# Substitutions in a minibinder against a MoaD/ThiS family protein

The target was a MoaD/ThiS family protein from the archaeal family Pyrodictiaceae. Its binding site was a largely hydrophobic strand surface bordered by polar and charged residues.

Target sequence: MNVLVNSNYYLRKLREGRLANINRQSQQDNTTIEVEVIGSLSAKLRTTKLVFSVKGRITVEELLALLANKLTSIFHNARPKPGILIFINGRDYRVYSKDELLGDRLKVVIIQVFHGG

Starting 66-residue binder: SKSKEELKELYSRRSKALIETREVLKEEAKKESPEIKEKIKKVAEKVLGRAEYELYILKKAIEEAQ

Folding the sequences together gives this model.
């Protein structure tokens, strides 16, 4: 069953992408967010990768809020805890402007570095 | 359209983020397994190289601002 579902899933995704592009793409663009977790954090979270989508474009603040909701143990008040590095499309999250809308495909890398302090 | 003062503030913020990121990645790579070290190295090469180039461009823009 899983093999047949995977094959039909791929074909269905191709068809859905074409139909969505024709009818509604320009009005309800989604942002796809792929999160990769590196270091001791991946063992603690029992995953190395998360993928999800949201409607529309988002800012860094909105992205951090979404990440805080999904990865609660590494955030405090929607800010990364000390020792957590977050890169968005190859840039430290802190370099983006407050009001800057991010692109429609976000590759997020999170590294947990527990440097003694 | 950014003023010279705005460009200088942006340079300072990005420079501090780069320095902190480089130091943290260097320290934590020492503590990880060889497989994880390689992943950290690849991320570091991409992120730090891009940040260094962007800081260079920003510095040039500051020098040209009135």
């Amino acid at each position: 069953m899983n093999v047949l579902v995977n094959s039909n899933y791929y074909l269905r995704k191709l068809r859905e992408g074409r139909l969505a592009n024709i009818n509604r793409q320009s009005q309800q663009d989604n942002t796809t967010i792929e999160v990769e977790v590196i270091g001791s954090l991946s063992a603690k979270l029992r995953t190395t990768k998360l993928v999800f989508s949201v409607k529309g474009r988002i800012t860094v603040e909105e992205l951090l809020a979404l990440l805080a909701n999904k990865l609660t143990s590494i955030f405090h008040n929607a800010r990364p805890k000390p020792g957590i590095l977050i890169f968005i499309n190859g840039r430290d999250y802190r370099v983006y402007s407050k009001d800057e809308l991010l692109g429609d495909r976000l590759k997020v890398v999170i590294i947990q570095v527990f440097h003694g302090g | 359209s950014k003023s010279k003062e705005e460009l200088k503030e942006l340079y300072s913020r990005r420079s501090k983020a780069l320095i902190e990121t480089r130091e943290v990645l260097k320290e934590e790579a020492k503590k990880e397994s060889p497989e994880i070290k390689e992943k950290i190295k690849k991320v570091a090469e991409k992120v730090l190289g891009r940040a260094e180039y962007e800081l260079y461009i920003l510095k040039k823009a500051i020098e040209e601002a009135q």

Two binder helices covered target Ile38, Leu85, Phe87, Val109 and Val113, while binder Glu20 and Glu54 formed salt bridges with target Arg94 and Arg91, respectively. All structures and binding effects here were computed, so experiments might show otherwise. Residues below belong to the binder unless assigned to the target.

## 1. Arg13Gln, Arg14Asn, Val24Thr

Compared with the starting design, Arg13Gln, Arg14Asn and Val24Thr produced looser predicted binding. In helix 1, Arg13 had grazed target residues 94–96, Arg14 had rested on target Val95, and Val24 on target Leu85 and Val113. The mutant could not be placed reliably, leaving the responsible substitution unknown. The starting design remained the current lead.

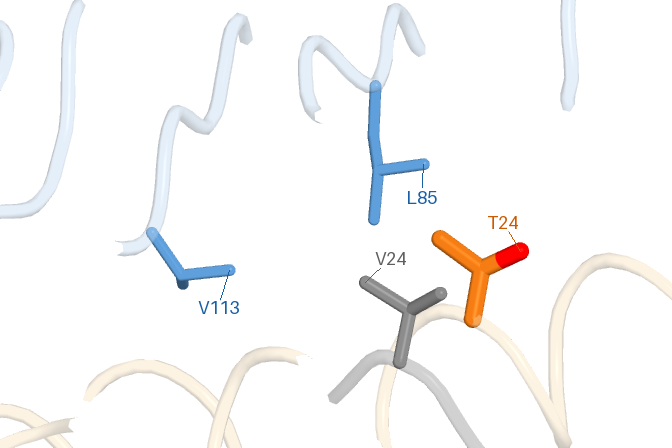
Val24Thr beside target Leu85 and Val113, with the old side chain gray, the new one orange and target residues blue. Only one of the repeated predictions is pictured each time, with dashes for its possible hydrogen bonds; the discussion ignores those that don't recur across predictions.

## 2. Glu27Arg, Ile40Met, Glu54Asp

Under Glu27Arg, Ile40Met and Glu54Asp, modelled affinity moved downward. Glu27 had lacked a steady partner, and Ile40 in helix 2 had only brushed target Ile38. The shorter Asp54 may have reached target Arg91 less easily, but no dependable structure was available to confirm this.

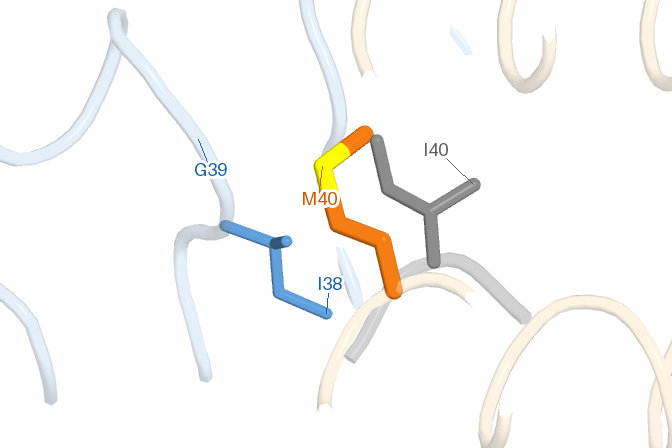
Ile40Met with target Ile38 and Gly39.

## 3. Glu20Trp, Lys39Phe

Glu20Trp and Lys39Phe compromised predicted affinity. Tryptophan could not preserve the salt bridge to target Arg94, and phenylalanine replaced a flexible chain lying against target Ile38. Lost charge or added bulk could have contributed, although the binding geometry was uncertain.

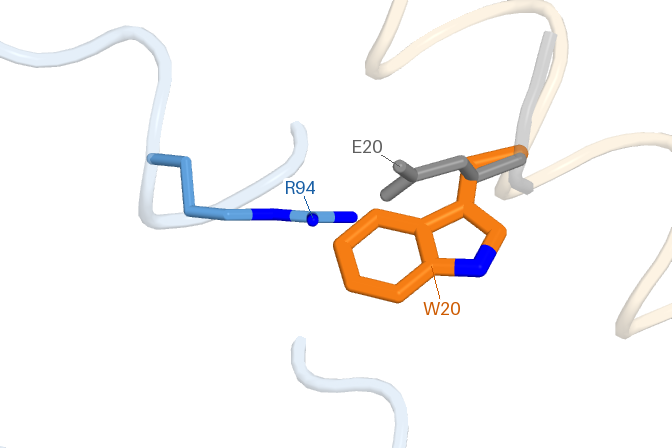
Glu20Trp overlaid on the earlier pose, beside target Arg94.

## 4. Arg14Val, Ser33Pro, Val47Phe

With Arg14Val, Ser33Pro and Val47Phe, computed binding strength appeared higher than for the current lead. Phe47 in helix 2 retained contact with target Phe87 and Gly90 and also reached target Val109, suggesting that the larger side chain covered this hydrophobic patch more fully. Val14 still met target Val95, while loop residue 33 had no steady contact before or after.

Elsewhere, Ala17 gained target Asp92 and Val24 gained target Gly83, whereas Thr21 and Val43 lost target Phe87. No single substitution could be credited, and all three were carried forward in the current lead.

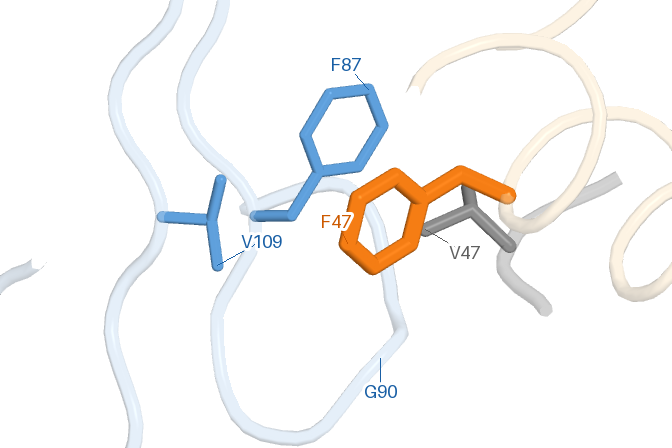
Val47Phe with target Phe87, Gly90 and Val109.

## 5. Val24Ala, Glu32Ser, Ile36Val

Val24Ala, Glu32Ser and Ile36Val amounted to a large predicted setback. Val24 had covered target Gly83, Leu85 and Val113, and Glu32 in the loop had hydrogen-bonded to target Ser40. Ile36 had no stable partner. No reliable complex emerged, perhaps because the shorter residues at 24 and 32 fell short of the target.

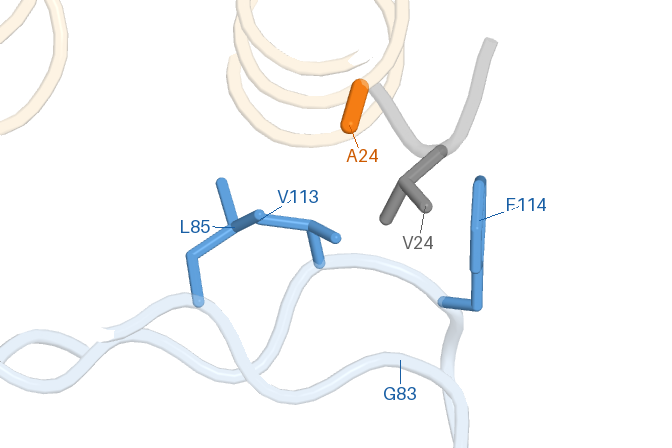
Val24Ala with target Gly83, Leu85, Val113 and Phe114.

## 6. Ala17Ile, Val43Ile

Following Ala17Ile and Val43Ile, the target was expected to be bound far worse than by the current lead. Ala17 had sat against target Asp92, and Val43 against target Ile38 and Ile111. Both substitutions enlarged residues already in contact, so crowding was plausible, though the mutant's placement was unresolved.

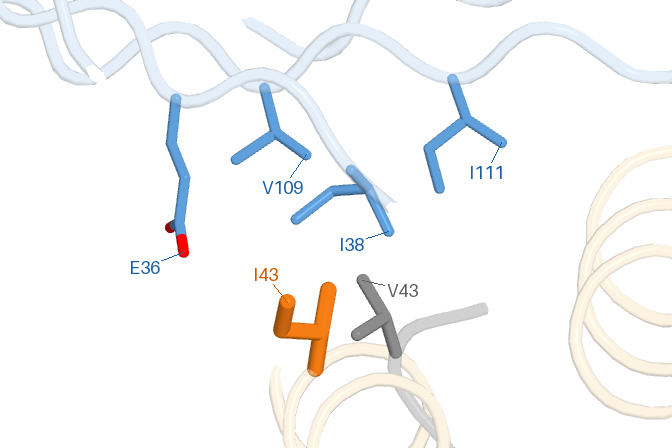
Val43Ile with target Glu36, Ile38, Val109 and Ile111.

## 7. Glu32Arg, Phe47Val

Relative to the current lead, Glu32Arg and Phe47Val produced much looser modelled binding, without a trustworthy pose. The first reversed the charge beside target Ser40, and the second removed the ring that reached target Val109. Valine had been compatible with the starting interface, so its return alone might not explain the loss.

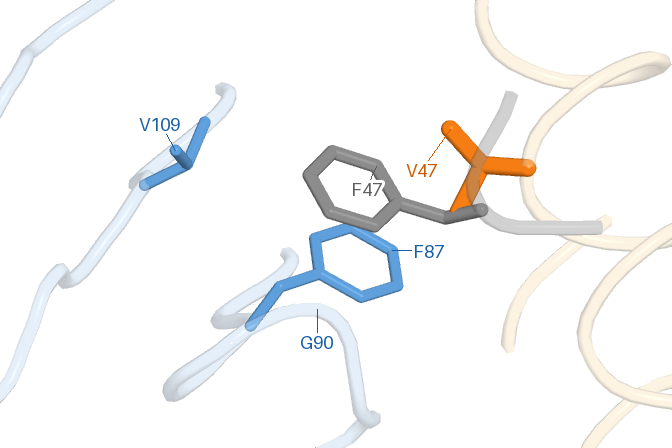
Phe47Val overlaid on the earlier pose, with target Phe87, Gly90 and Val109.

## 8. Arg13Tyr, Val14Phe, Val24Ala

Under Arg13Tyr, Val14Phe and Val24Ala, predicted affinity fell sharply. Arg13 had hydrogen-bonded to the backbone of target Val95, which Val14 also touched. Two aromatic rings may have fitted poorly there, while alanine offered less surface to target Leu85. The model did not settle on an arrangement.

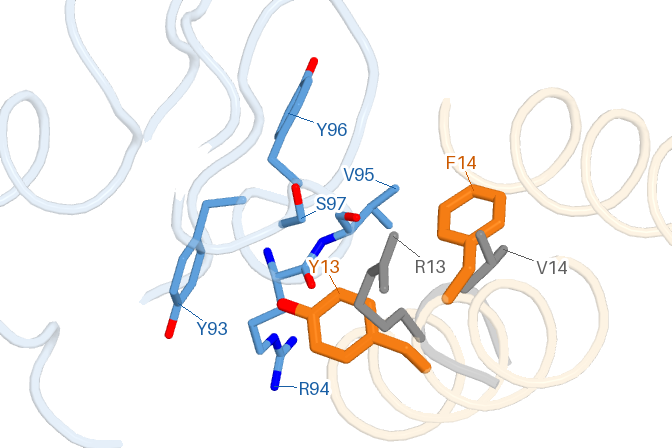
Arg13Tyr and Val14Phe overlaid on the earlier pose, with target Tyr93 through Ser97.

## 9. Glu20Arg, Glu28Lys, Phe47Val

Glu20Arg, Glu28Lys and Phe47Val severely compromised computed affinity. Arg20 would be expected to repel target Arg94, its former salt-bridge partner. Lys28 reversed a charge beside target Val113 and Phe114, and Val47 again removed the ring from target Phe87. Without a credible pose, these effects remained inferences.

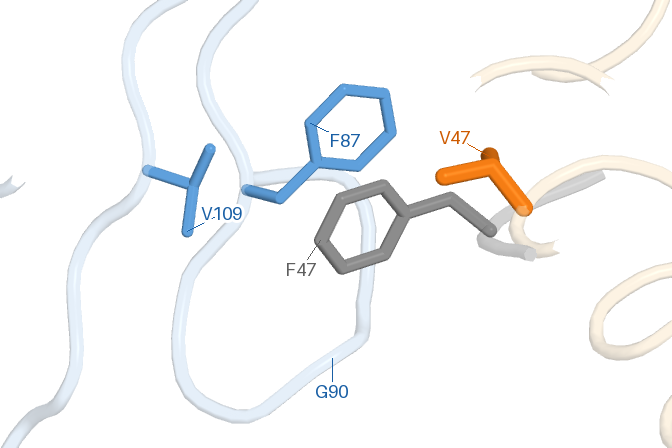
Phe47Val superimposed on the earlier pose, near target Phe87, Gly90 and Val109.

## 10. Arg13Tyr, Lys39Tyr, Ile40Thr

Predicted binding strength for the Arg13Tyr, Lys39Tyr and Ile40Thr mutant appeared far lower than for the current lead. Ile40 had lain against target Ile111 and Val113, a nonpolar surface probably less suited to threonine. Tyr13 may have forfeited the hydrogen bond to target Val95, whereas Lys39 had only skimmed target Ile38. The new contacts could not be established.

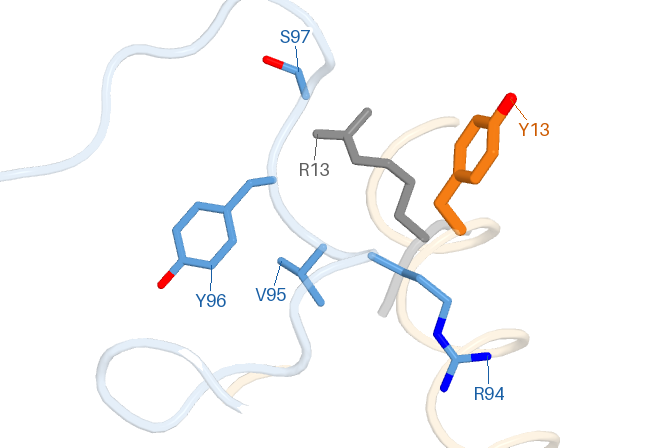
Arg13Tyr overlaid on the earlier pose, with target Arg94 through Ser97.

## 11. Glu20Lys, Phe47Tyr, Glu54Tyr

Glu20Lys, Phe47Tyr and Glu54Tyr were a major setback in the predictions. The acidic partners of target Arg94 and Arg91 were both removed, and Tyr47 added a hydroxyl to the ring that had contacted target Phe87 and Val109. Lost charge pairing was a plausible cause, but the docking was too uncertain to tell.

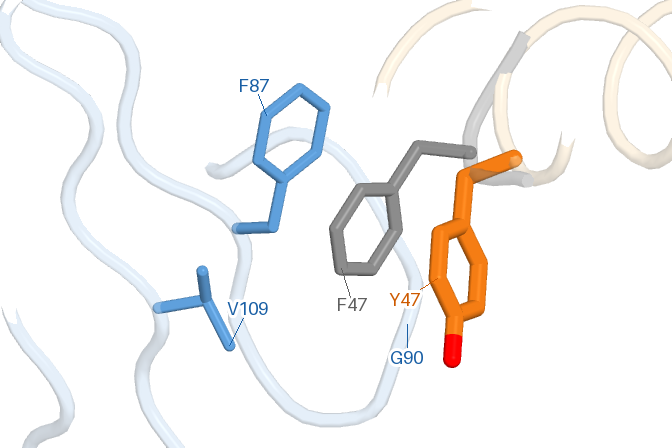
Phe47Tyr overlaid on the earlier pose, with target Phe87, Gly90 and Val109.

## 12. Glu28His, Ala29Val, Phe47Leu

Following Glu28His, Ala29Val and Phe47Leu, the target was predicted to be bound about as well as by the current lead. His28 preserved contact with target Val113 and Phe114, and Val29 found no steady partner. Leu47 kept target Phe87 and Gly90 but lost target Val109, suggesting that an aromatic ring was not essential. These substitutions were not retained.

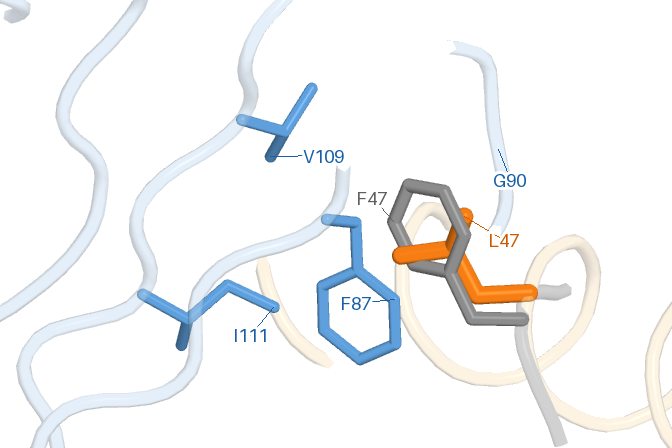
Phe47Leu with target Phe87, Gly90, Val109 and Ile111.

## 13. Lys2Leu, Glu20Asp, Glu28Asn

Compared with the current lead, Lys2Leu, Glu20Asp and Glu28Asn produced tighter predicted binding. Near the N-terminus, Leu2 met target Arg18, where lysine had made no steady contact. Asp20 kept the salt bridge to target Arg94 and also nestled against it, suggesting that the shorter acid fitted well. Asn28 retained target Val113 but lost target Phe114.

Lys31, Ile36 and Ile40 gained target His115, Lys44 and Leu45, respectively, although Thr21 lost hydrogen bonds to target Asp92 and Arg94. The contributions were inseparable, and this mutant became the current lead.

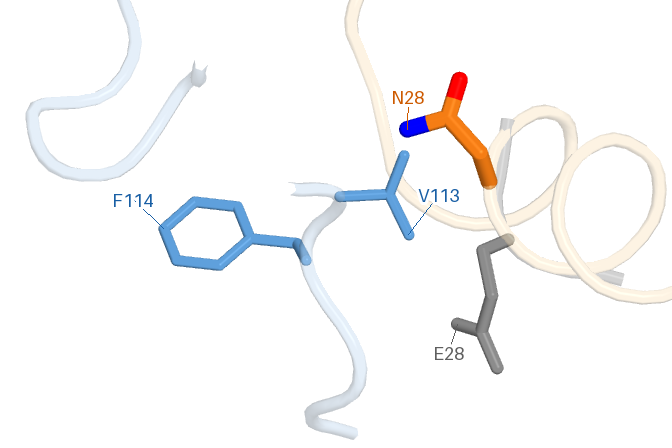
Glu28Asn with target Val113 and Phe114, the previous binder overlaid on the new pose.

## 14. Leu10Phe, Arg50Ile, Leu58Val

Under Leu10Phe, Arg50Ile and Leu58Val, modelled affinity dropped steeply. Despite their like charges, Arg50 had lain against target Arg91 while hydrogen-bonding to the backbone of target Asn89, which an isoleucine side chain cannot do. Leu58 had touched target Tyr10, and Leu10 had made only glancing contacts. The lost hydrogen bond may have mattered, but no clear binding mode was obtained.

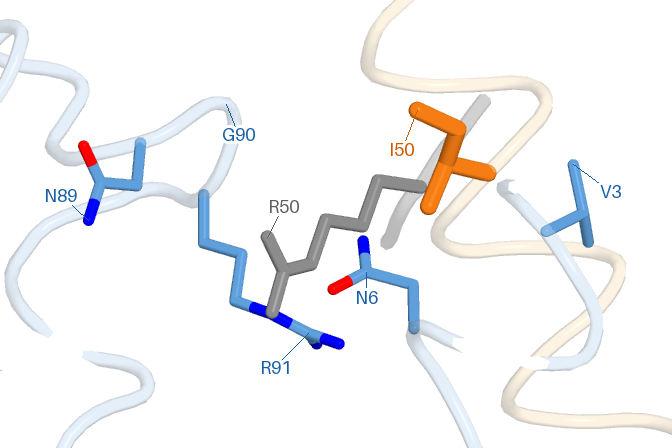
Arg50Ile with target Val3, Asn6, Asn89, Gly90 and Arg91.

## 15. Val24Thr, Ala29Leu

Val24Thr and Ala29Leu greatly boosted predicted affinity. Late in helix 1, Leu29 reached target Val113, where alanine had lacked steady contact. Thr24 gave up target Val113 but kept target Gly83 and Leu85, and Thr21 regained its hydrogen bond to target Asp92.

Leucine plausibly took over the hydrophobic coverage of target Val113, although neither substitution was tested alone. Val24Thr had also appeared in the unfavorable first mutant, showing why a combined result cannot be assigned to each component. Both substitutions entered the current lead.

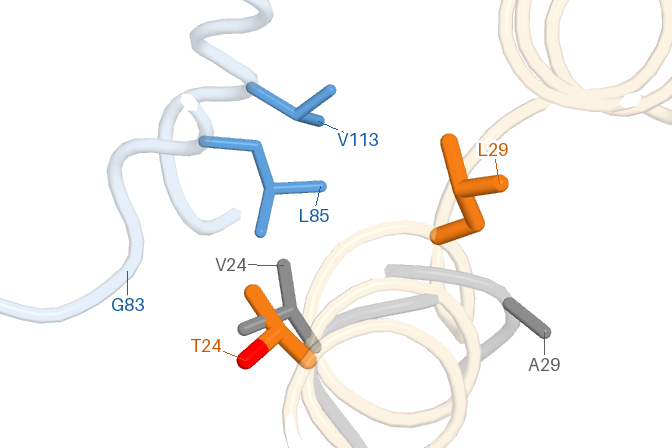
Val24Thr and Ala29Leu with target Gly83, Leu85 and Val113.

## 16. Leu29Asn, Glu54Gln, Tyr56Asn

With Leu29Asn, Glu54Gln and Tyr56Asn, computed binding strength appeared much lower than for the current lead. The binder shifted, and Asn29 exchanged packing against target Val113 for a hydrogen bond to its backbone and contact with target Phe114. Gln54 lost the salt bridge to target Arg91 and met target Tyr10, while position 56 remained without a steady partner.

Leu25 also left target Leu85, and Ile36 left target Ala43 and Lys44. The new contacts apparently did not compensate for the lost packing and charge pairing.

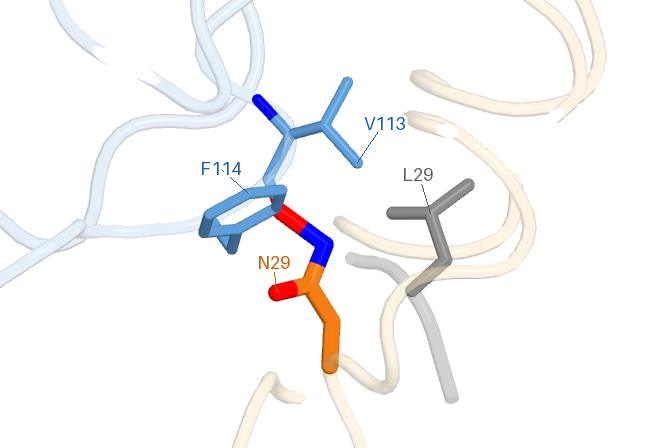
Leu29Asn with target Val113 and Phe114.

## Final design and target preferences

Mutant 15 was the best overall, with a confidently modelled interface and far better predicted binding than the start. It carried Lys2Leu, Arg14Val, Glu20Asp, Val24Thr, Glu28Asn, Ala29Leu, Ser33Pro and Val47Phe.

Final binder: SLSKEELKELYSRVSKALIDTRETLKENLKKEPPEIKEKIKKVAEKFLGRAEYELYILKKAIEEAQ

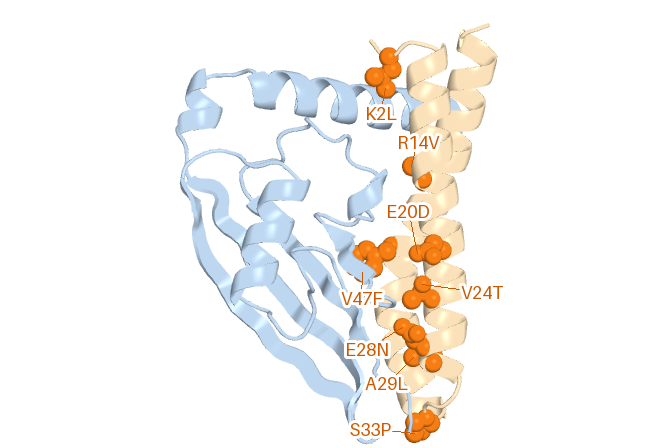
The final complex, with the target pale blue, the binder pale orange and side chains differing from the start as orange spheres.

Because substitutions came in groups, preferences at individual positions were inferred. The predictions favored hydrophobic coverage of the strands: phenylalanine or leucine at 47 against target Phe87, Leu25 and Thr24 against target Leu85, Leu29 and Ile40 against target Val113, and Val43 against target Ile38. Around this core, they favored acids at 20 and 54 for target Arg94 and Arg91, arginines at 13 and 50 for the backbone of target Val95 and Asn89, and Glu32 for target Ser40.

They disfavored combinations that removed or reversed these charges, enlarged Ala17 and Val43, placed aromatic rings at 13, 14 or 39, trimmed position 24 to alanine, or introduced polar groups at 29, 40 or 47.